The target is a DUF1795 domain-containing protein from Cyanobacteriota.

Target sequence: MNAPSNWNTYRNPRYSFEFPYPSNWQALPMPENLDGQVFRDPQNPTLEIRGWAKLLETAVSPTTGVNSSSLETQSPTSKGDEIALSQQQNFTTNQGFRGKMQVEIGTQISSMKLTLSQGQVVYNWQGQSQSENFADYYRFFYEIASQYRIPTPEDN

Starting minibinder sequence: DEDEDFSDEEKEFLEFIEVIAEFARELIKKLRKGGGFSKEAVKKMLKTIIKMAIKFLKSFFEKD

A model of the two together, with the target as the first chain:
């Protein structure tokens, strides 16, 4: 895997979170009108990174309907029909903000997801690839997640 | 004293080994739950875990 030579930074207009992405990747809208952005490698469309945020007070969703919420995040796997290994660990970004990092290894798709909370906002970042290539992208995802930034009081 | 003598690179190695161990532990747990797993699914997930380990070890030693 060749490392990208040029990087851009996405900054979300509403929530002001930021993360780097390769300059040649395609920007796509988030599904379900989530406030954020998807970036996809045009040469490997299964390779994506994305970031979004939302307010914590809407943690109960009619479609996911279970009010036993913790830092539980929506999994890309369906219940019972897909097999995935999942591990969650504490993670601290280079900015010094603490969150949770969840790595899932599935049979087809594998992912790394960062979840951070500050105040009333839950911030999410995710890198995703085919499982057969996930080993090649693990450090790539990890480094982008490490550079994820959220607004601080001094930024205001 | 536990991290006192380890370099940053050695600490990174130890952290990575723990990640691999946790995935192996989770795989064993899923196998014990009575085997909805096909051999093919287990092999694919194990292959990914092994590739992660090999890729890390190559980058760790290639810095020398």

All structures and mutation effects described here were predicted by computer, and none was measured.

## Mutant 1: Glu26→Ser

Glu26, in the binder's first helix, only grazed the target's Leu85, Ser86 and Gln87. Its replacement by serine was evaluated for its effect on binding, and the predicted call was neutral.

Ser26 kept just a faint contact with target Leu85. The glutamate probably contributed too little at this stage for shortening it to matter. The starting sequence remained the working design.

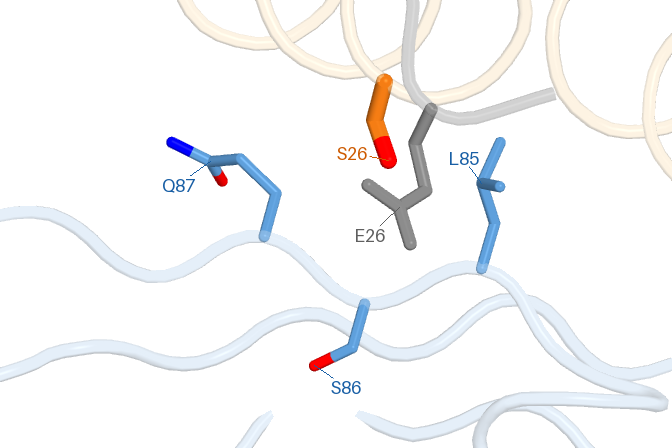
Glu26→Ser beside target Leu85, Ser86 and Gln87, with the old side chain in gray, the new one in orange and target residues in blue. Dashes in these pictures mark polar contacts in a single prediction; the text follows the consensus of the predictions, so the two can differ.

## Mutant 2: Glu22→Met + Thr48→Ser

Glu22, in the first helix, lay against target Gln87 and hydrogen-bonded to it through its own backbone. Thr48, in the second helix, rested on target Ile105 and hydrogen-bonded to the backbone of target Ser131. With both mutations, the complex was predicted to be less stable.

No reliable binding arrangement emerged, so there were no new contacts to interpret. Serine lacks threonine's methyl group, which might have weakened the fit against Ile105, but the methionine could equally have been responsible. Neither was kept.

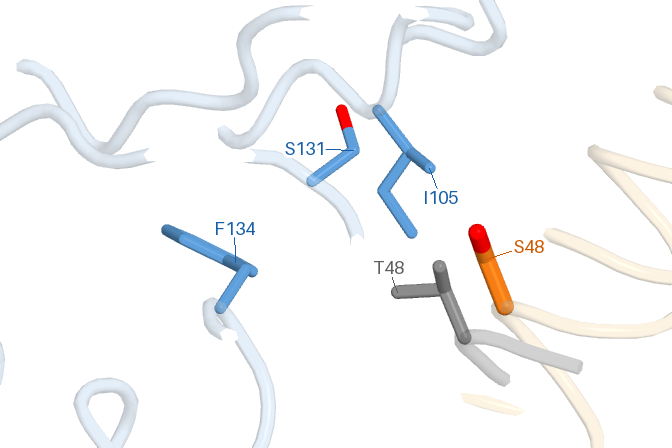
Thr48→Ser with target Ile105, Ser131 and Phe134.

## Mutant 3: Glu22→Ala

This time the binder's Glu22, with its packing and backbone hydrogen bond to target Gln87, was changed alone. As for alanine here, the prediction was tighter binding.

Ala22 still touched Gln87, though the hydrogen bond disappeared. Elsewhere, binder Glu15 gained a hydrogen bond to target Tyr142, and binder Lys55 settled against target Asp136. A small, helix-favoring residue may have suited this spot better than long ones like glutamate or methionine. Ala22 entered the working design.

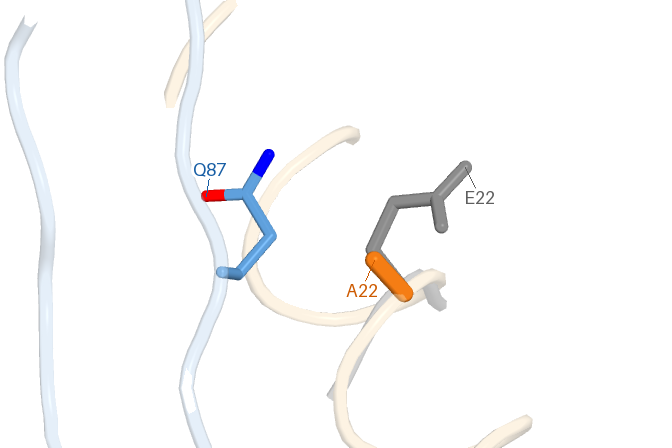
Glu22→Ala next to target Gln87.

## Mutant 4: Phe23→Ala + Leu27→Lys

The binder's Phe23 spread across the target's strand residues Leu85, Ser86, Gln87, Val103 and Ile105, while Leu27, a helical turn away, leaned on Leu85. In the prediction, this double mutant seemed to bind less strongly than the working design.

Ala23 hardly reached Leu85, Lys27 still lay against it, and the binder shifted position. Binder Glu9, Glu12 and Phe13 found contacts around target Tyr138 and Tyr142, but the salt bridge from Glu12 to target Arg139 was among the losses. Removing a ring from a largely hydrophobic patch and placing a charge beside it could each have hurt. Both mutations were dropped.

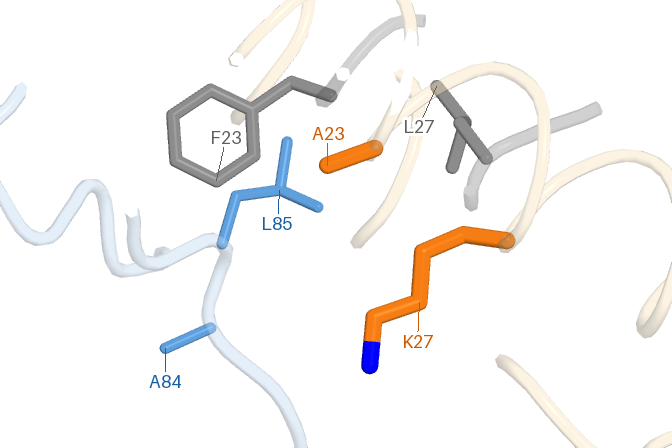
Phe23→Ala + Leu27→Lys near target Ala84 and Leu85, with the old binder overlaid on the new pose.

## Mutant 5: Met45→Val

Met45, in the binder's second helix, touched target Ile83, Ala84, Leu85 and Ile105. Taken alone, the valine mutant was predicted to bind far more tightly than the working design.

Val45 sat against target Ile83, Leu85 and Thr107. Binder Glu26 gained a hydrogen bond to the backbone of target Ser86, and binder Ser38 bonded to target Glu82 through both backbone and side chain. Meanwhile, binder Glu12 and Glu15 lost their links to target Arg139 and Tyr142. A shorter, less flexible side chain may have let the binder seat better along the stretch from Glu82 to Ser86. Val45 was carried forward.

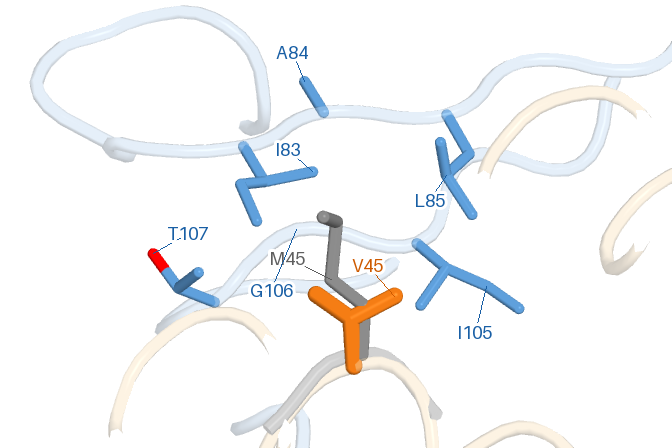
Met45→Val among target Ile83, Ala84, Leu85, Ile105, Gly106 and Thr107.

## Mutant 6: Val19→Leu + Ser59→Glu

The binder's Val19 only brushed target Gln89, and its Ser59 hydrogen-bonded to target Arg139. The predicted effect of this pair on binding was favorable.

Leu19 reached target Gln87, Gln89 and Tyr138, and the backbone of binder Glu15 gained a hydrogen bond to Gln89. Glu59 made only slight contact with Arg139. Leucine's extra reach plausibly filled space that valine had left open, although opposite charges could also have helped at position 59. Neither was tested alone, and both joined the working design.

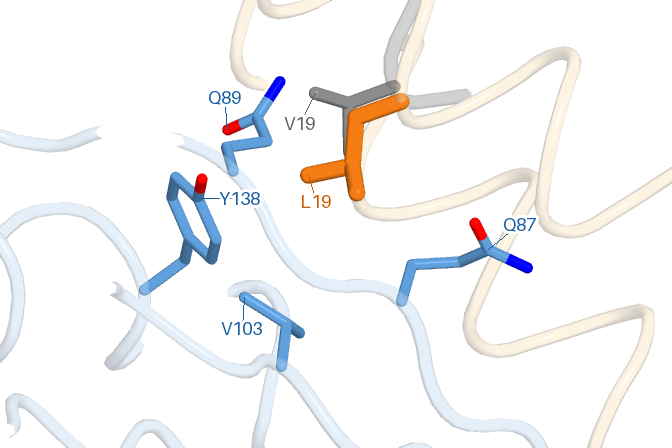
Val19→Leu with target Gln87, Gln89, Val103 and Tyr138.

## Mutant 7: Glu15→Arg + Phe37→Tyr

The binder's Glu15 had that backbone hydrogen bond to target Gln89, and Phe37, in the loop between the helices, rested on target Glu82 and Ile83. With both replaced, the complex was expected to be about as stable as before.

Arg15 kept the bond, added others to Gln89 and the backbone of target Asn90, and touched target Phe91 and Tyr142. Tyr37 kept phenylalanine's partners. However, binder Ser38 traded its bonds to Glu82 for a backbone bond with target Gly80, and binder Glu12 came close to the like-charged target Glu143. Gains and losses may have cancelled, and the working design stayed as it was.

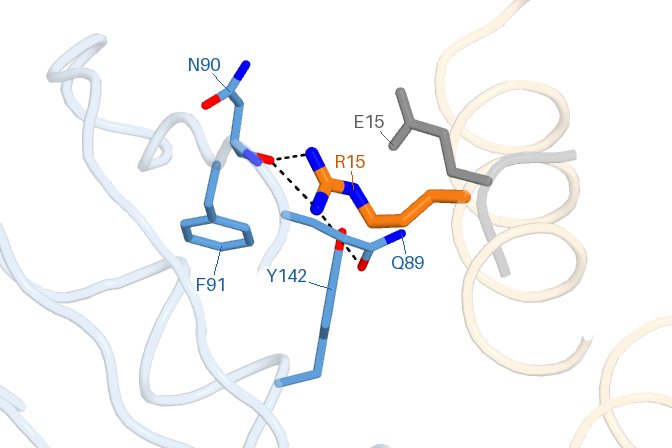
Glu15→Arg with target Gln89, Asn90, Phe91 and Tyr142.

## Mutant 8: Lys44→Arg

Lys44, in the binder's second helix, made only glancing contact with target Thr107. For arginine here, the forecast was binding much like that of the working design.

Arg44 lay against Thr107, while binder Val45 lost its contact with that residue. One contact apparently substituted for another, and the mutation was not adopted at this point.

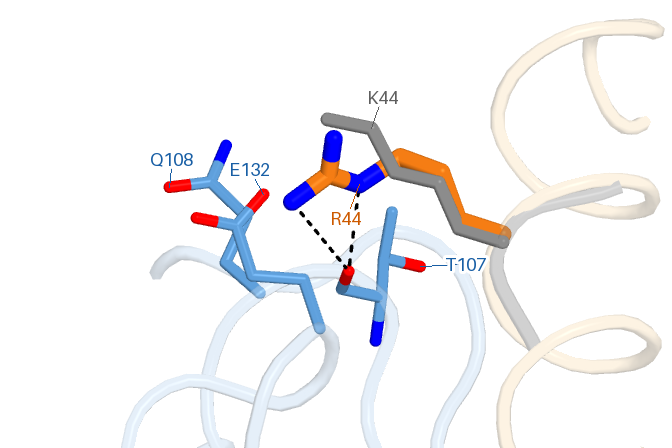
Lys44→Arg near target Thr107, Gln108 and Glu132.

## Mutant 9: Glu15→Ser + Leu19→His

The binder's Glu15 bonded to target Gln89 through its backbone, and Leu19 nestled against target Gln87, Gln89 and Tyr138. This mutant appeared, in the model, to bind less strongly than the working design.

Both new side chains hydrogen-bonded to Gln89. His19 also touched target Val103 but gave up Gln87 and Tyr138. Bonds to a surface glutamine compete with water and may not have repaid the lost nonpolar packing, though the serine's share was unknown. Neither mutation was retained.

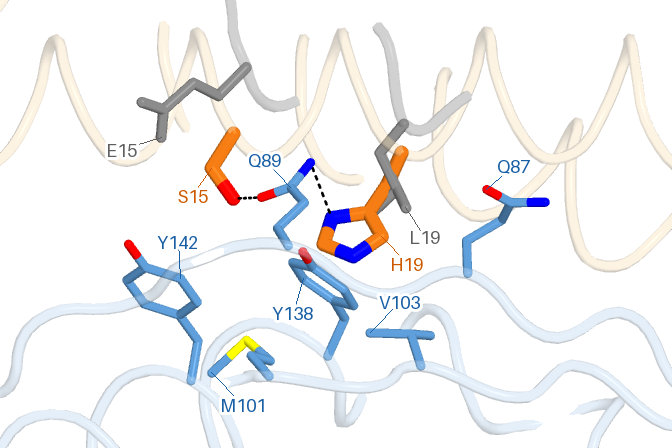
Leu19→His + Glu15→Ser with target Gln87, Gln89, Met101, Val103, Tyr138 and Tyr142.

## Mutant 10: Arg32→Ala + Phe37→Tyr

The binder's Arg32 had no lasting contact with the target, whereas Phe37 touched target Glu82 and Ile83. The computed result suggested that this mutant may well bind as tightly as the working design.

Ala32 likewise stayed clear, and Tyr37 held on to Ile83. Binder Ser38 again switched from Glu82 to target Gly80, and binder Ala41 moved from Glu82 to target Asp81. This looked like an even exchange, and neither mutation was kept.

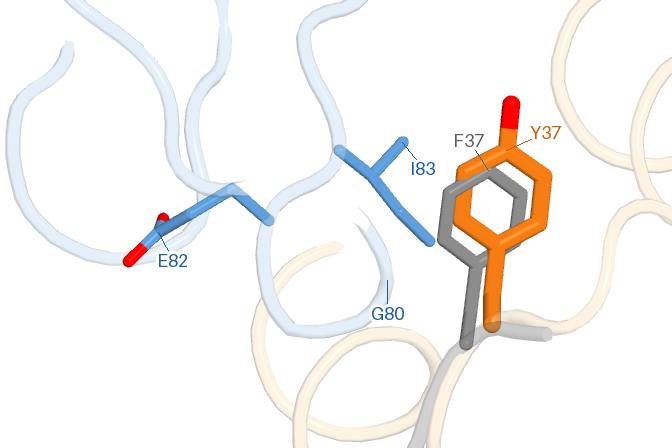
Phe37→Tyr beside target Gly80, Glu82 and Ile83.

## Mutant 11: Phe37→Tyr

Here the binder's Phe37, lying on target Glu82 and Ile83, was the only residue changed. The predicted call on binding was neutral.

Tyr37 touched target Gly80 and Ile83, and binder Ser38 and Ala41 changed partners as before. Tyrosine alone was therefore enough to rearrange these loop contacts. Either ring could cover Ile83, which probably explained the lack of a difference. Phe37 stayed.

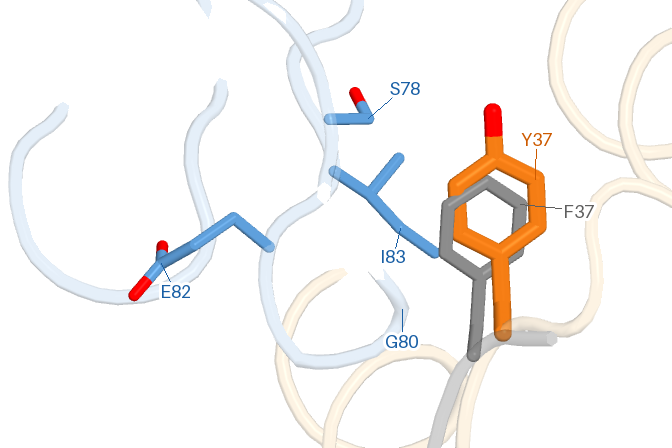
Phe37→Tyr with target Ser78, Gly80, Glu82 and Ile83.

## Mutant 12: Leu19→Phe

The binder's Leu19 contacted target Gln87, Gln89 and Tyr138. Assuming phenylalanine took its place, the complex was predicted to be about as stable as before.

Phe19 lay along target Gln87, Gln88, Gln89 and Val103 but left Tyr138, and binder Glu15 lost its backbone bond to Gln89. The site seemed to accept either sizeable nonpolar residue without rewarding the extra bulk. Leu19 remained.

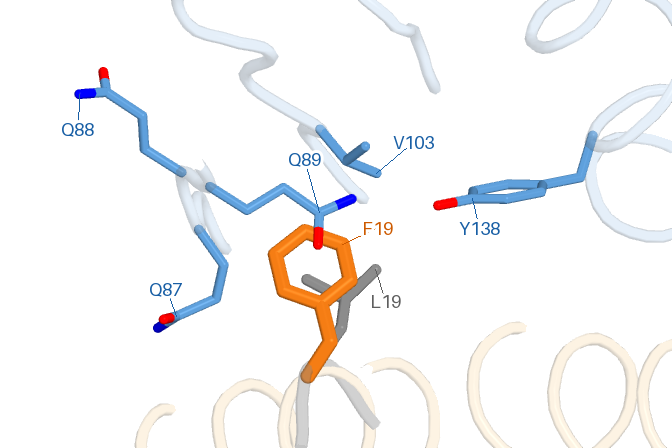
Leu19→Phe among target Gln87, Gln88, Gln89, Val103 and Tyr138.

## Mutant 13: Glu2→Ile + Phe37→Tyr

Glu2, near the binder's N-terminus, had no persistent target contact, and Phe37 sat on target Glu82 and Ile83. For this pairing, predicted binding matched that of the working design.

Ile2 found no partner either. Tyr37 touched target Gly80 and Ile83 with the familiar loop rearrangement, and binder Lys44 came to rest on target Thr107. An added hydrophobic residue presumably offered nothing where it did not meet the target. Both mutations were left behind.

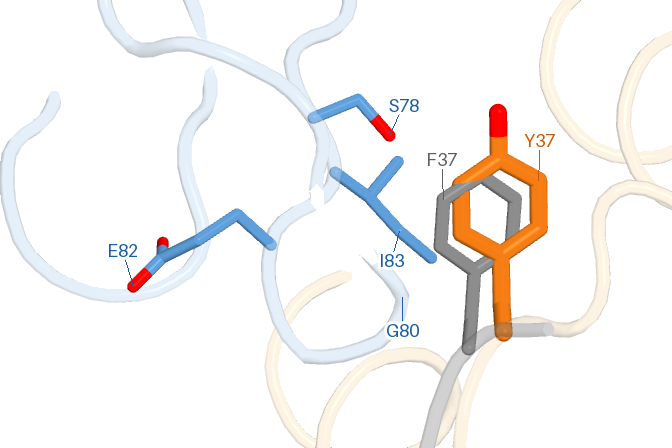
Phe37→Tyr near target Ser78, Gly80, Glu82 and Ile83.

## Mutant 14: Phe23→Val

The binder's Phe23 covered target Leu85, Ser86, Gln87, Val103 and Ile105. The valine mutant seemed, by prediction, to bind about as strongly as the working design.

Val23 retained Leu85 and Ile105. Binder Glu12 and Glu15 picked up target Tyr142, and binder Glu18 bonded to target Gln89, while contacts from binder Leu19, Glu26 and Thr48 were lost. Unlike the alanine in mutant 4, valine still reached both hydrophobic residues, which may have been the essential job. Phe23 was nevertheless retained.

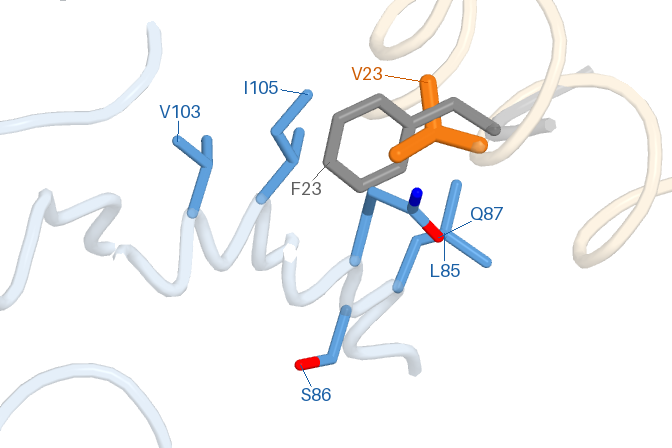
Phe23→Val against target Leu85, Ser86, Gln87, Val103 and Ile105.

## Mutant 15: Phe37→Tyr + Val42→Ile

The binder's Phe37 touched target Glu82 and Ile83, and Val42, in the second helix, just skimmed Ile83. Together, the replacements were expected to leave binding about as tight as before.

Tyr37 kept both partners, Ile42 made fuller contact with Ile83, and binder Ser38 and Ala41 shifted as in the other Tyr37 mutants. Ile83 was perhaps already covered well enough. The working design did not change.

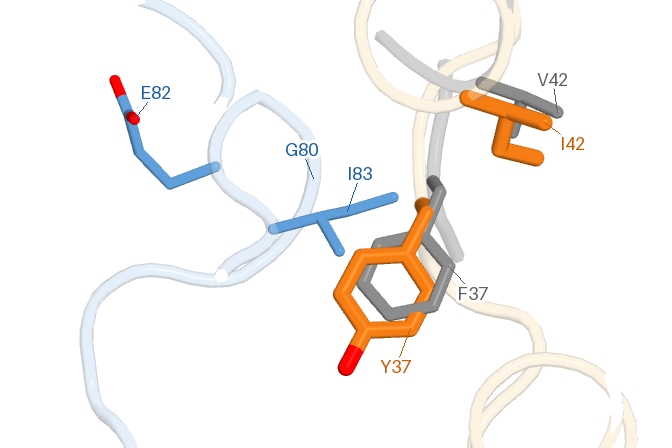
Phe37→Tyr + Val42→Ile beside target Gly80, Glu82 and Ile83.

## Mutant 16: Val45→His + Asp64→Gln

The binder's Val45 sat against target Ile83, Leu85 and Thr107, while its terminal Asp64 made no regular contact. When the pair was evaluated, the predicted effect on binding was neutral.

His45 hydrogen-bonded to the backbone of Ile83 and touched target Leu85, Ile105, Gly106 and Thr107. Gln64 stayed free, and binder Phe37 and Ser38 lost their contacts with target Glu82. Position 45 thus tolerated a larger, polar ring, so valine's advantage over methionine was probably not just small size. Both valine and histidine are less flexible than methionine, but the contacts did not settle the reason. Neither mutation was adopted.

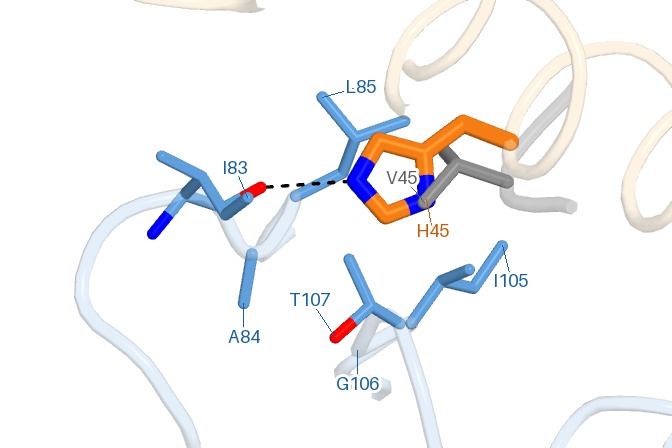
Val45→His among target Ile83, Ala84, Leu85, Ile105, Gly106 and Thr107.

## Mutant 17: Met52→Phe + Lys55→Trp

The binder's Met52 lay among target Ile105, Phe134, Ala135 and Tyr138. Lys55 touched target Ala135 and Asp136 and formed a salt bridge with the latter. With both aromatics installed, the modelled complex was less stable.

Phe52 kept methionine's partners, but Trp55 turned to target Tyr138 and Arg139, and binder Thr48 lost contact with Phe134. The missing salt bridge was a plausible cause, as was crowding by the rigid ring at position 52. Both mutations were discarded.

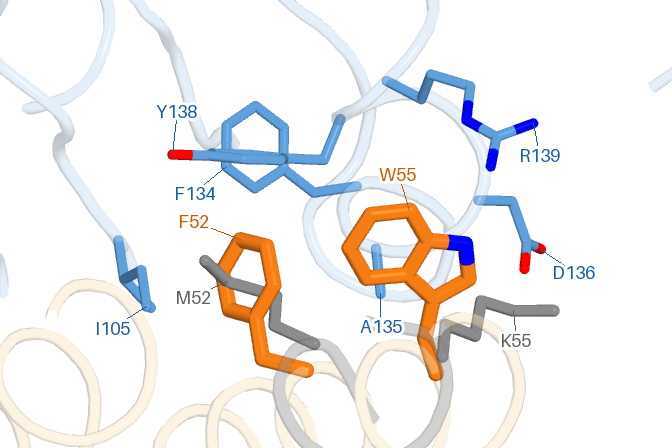
Met52→Phe + Lys55→Trp with target Ile105, Phe134, Ala135, Asp136, Tyr138 and Arg139.

## Mutant 18: Phe16→Asn + Lys44→Arg

The binder's Phe16 rested on target Tyr138, and Lys44 lightly touched target Thr107. For this combination, the prediction was tighter binding than the working design.

Asn16 scarcely reached Tyr138, and binder Phe56 now lay against that ring. Arg44 took over Thr107 from binder Val45, while binder Glu15 and Leu19 lost contacts with target Gln89. Arg44 alone had been neutral, which pointed to Asn16 or to the combination. Removing the ring at position 16 may have let the second helix settle against Tyr138. Both mutations were kept.

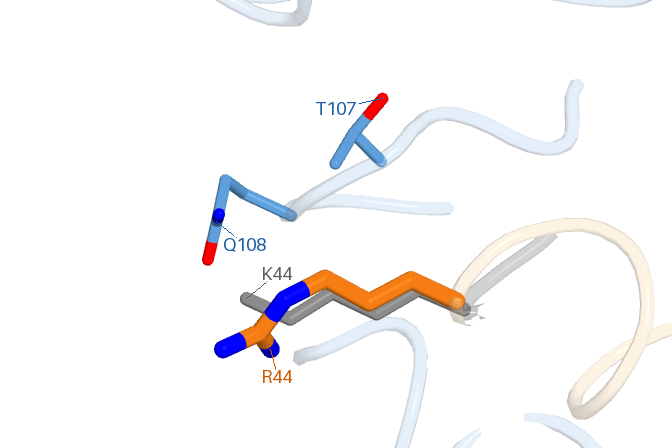
Lys44→Arg beside target Thr107 and Gln108.

## The final design and what the target wants

Mutant 18 was the best overall, carrying Phe16→Asn + Val19→Leu + Glu22→Ala + Lys44→Arg + Met45→Val + Ser59→Glu. It was predicted to bind far better than the starting design, with a confidently modelled interface.

Final sequence: DEDEDFSDEEKEFLENIELIAAFARELIKKLRKGGGFSKEAVKRVLKTIIKMAIKFLKEFFEKD

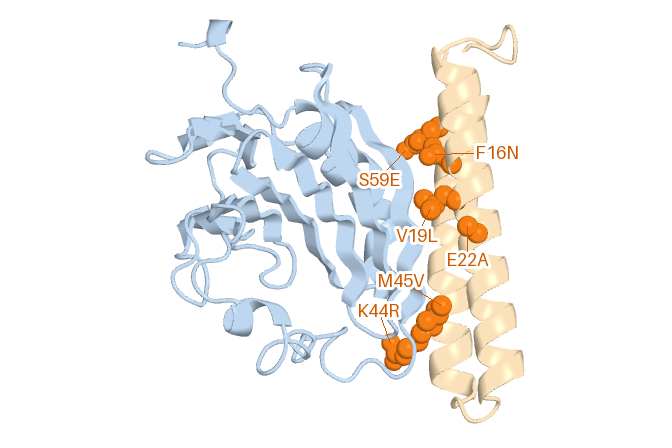
The whole final complex, with the target in pale blue, the binder in pale orange and side chains that differ from the start as orange spheres.

The predictions favored nonpolar cover for the target's Ile83, Leu85 and Ile105. On the binder, that came from Phe or Val at 23, Leu at 27, an aromatic ring at 37 and Val at 45. Replacing methionine at 45 gave the largest predicted gain, and histidine was tolerated there too. Near target Gln87, the favored designs had Ala at binder position 22 and Leu or Phe at 19. Target Tyr138 was met by binder Leu19, Met52 and Phe56, with no need for a ring at 16.

Around this core, the final model placed binder Lys55 opposite target Asp136, binder Glu12 and Glu59 opposite target Arg139, and binder Thr48 against target Ile105 and Ser131. Extra hydrogen bonds to target Gln89, rearranged loop contacts and changes away from the interface brought no predicted gain.

The predictions argued against four binder combinations: Ala23 with Lys27, Ser15 with His19, Met22 with Ser48, and Phe52 with Trp55. Each was tested only as a pair, so the warning applied to the pair and not to either residue alone.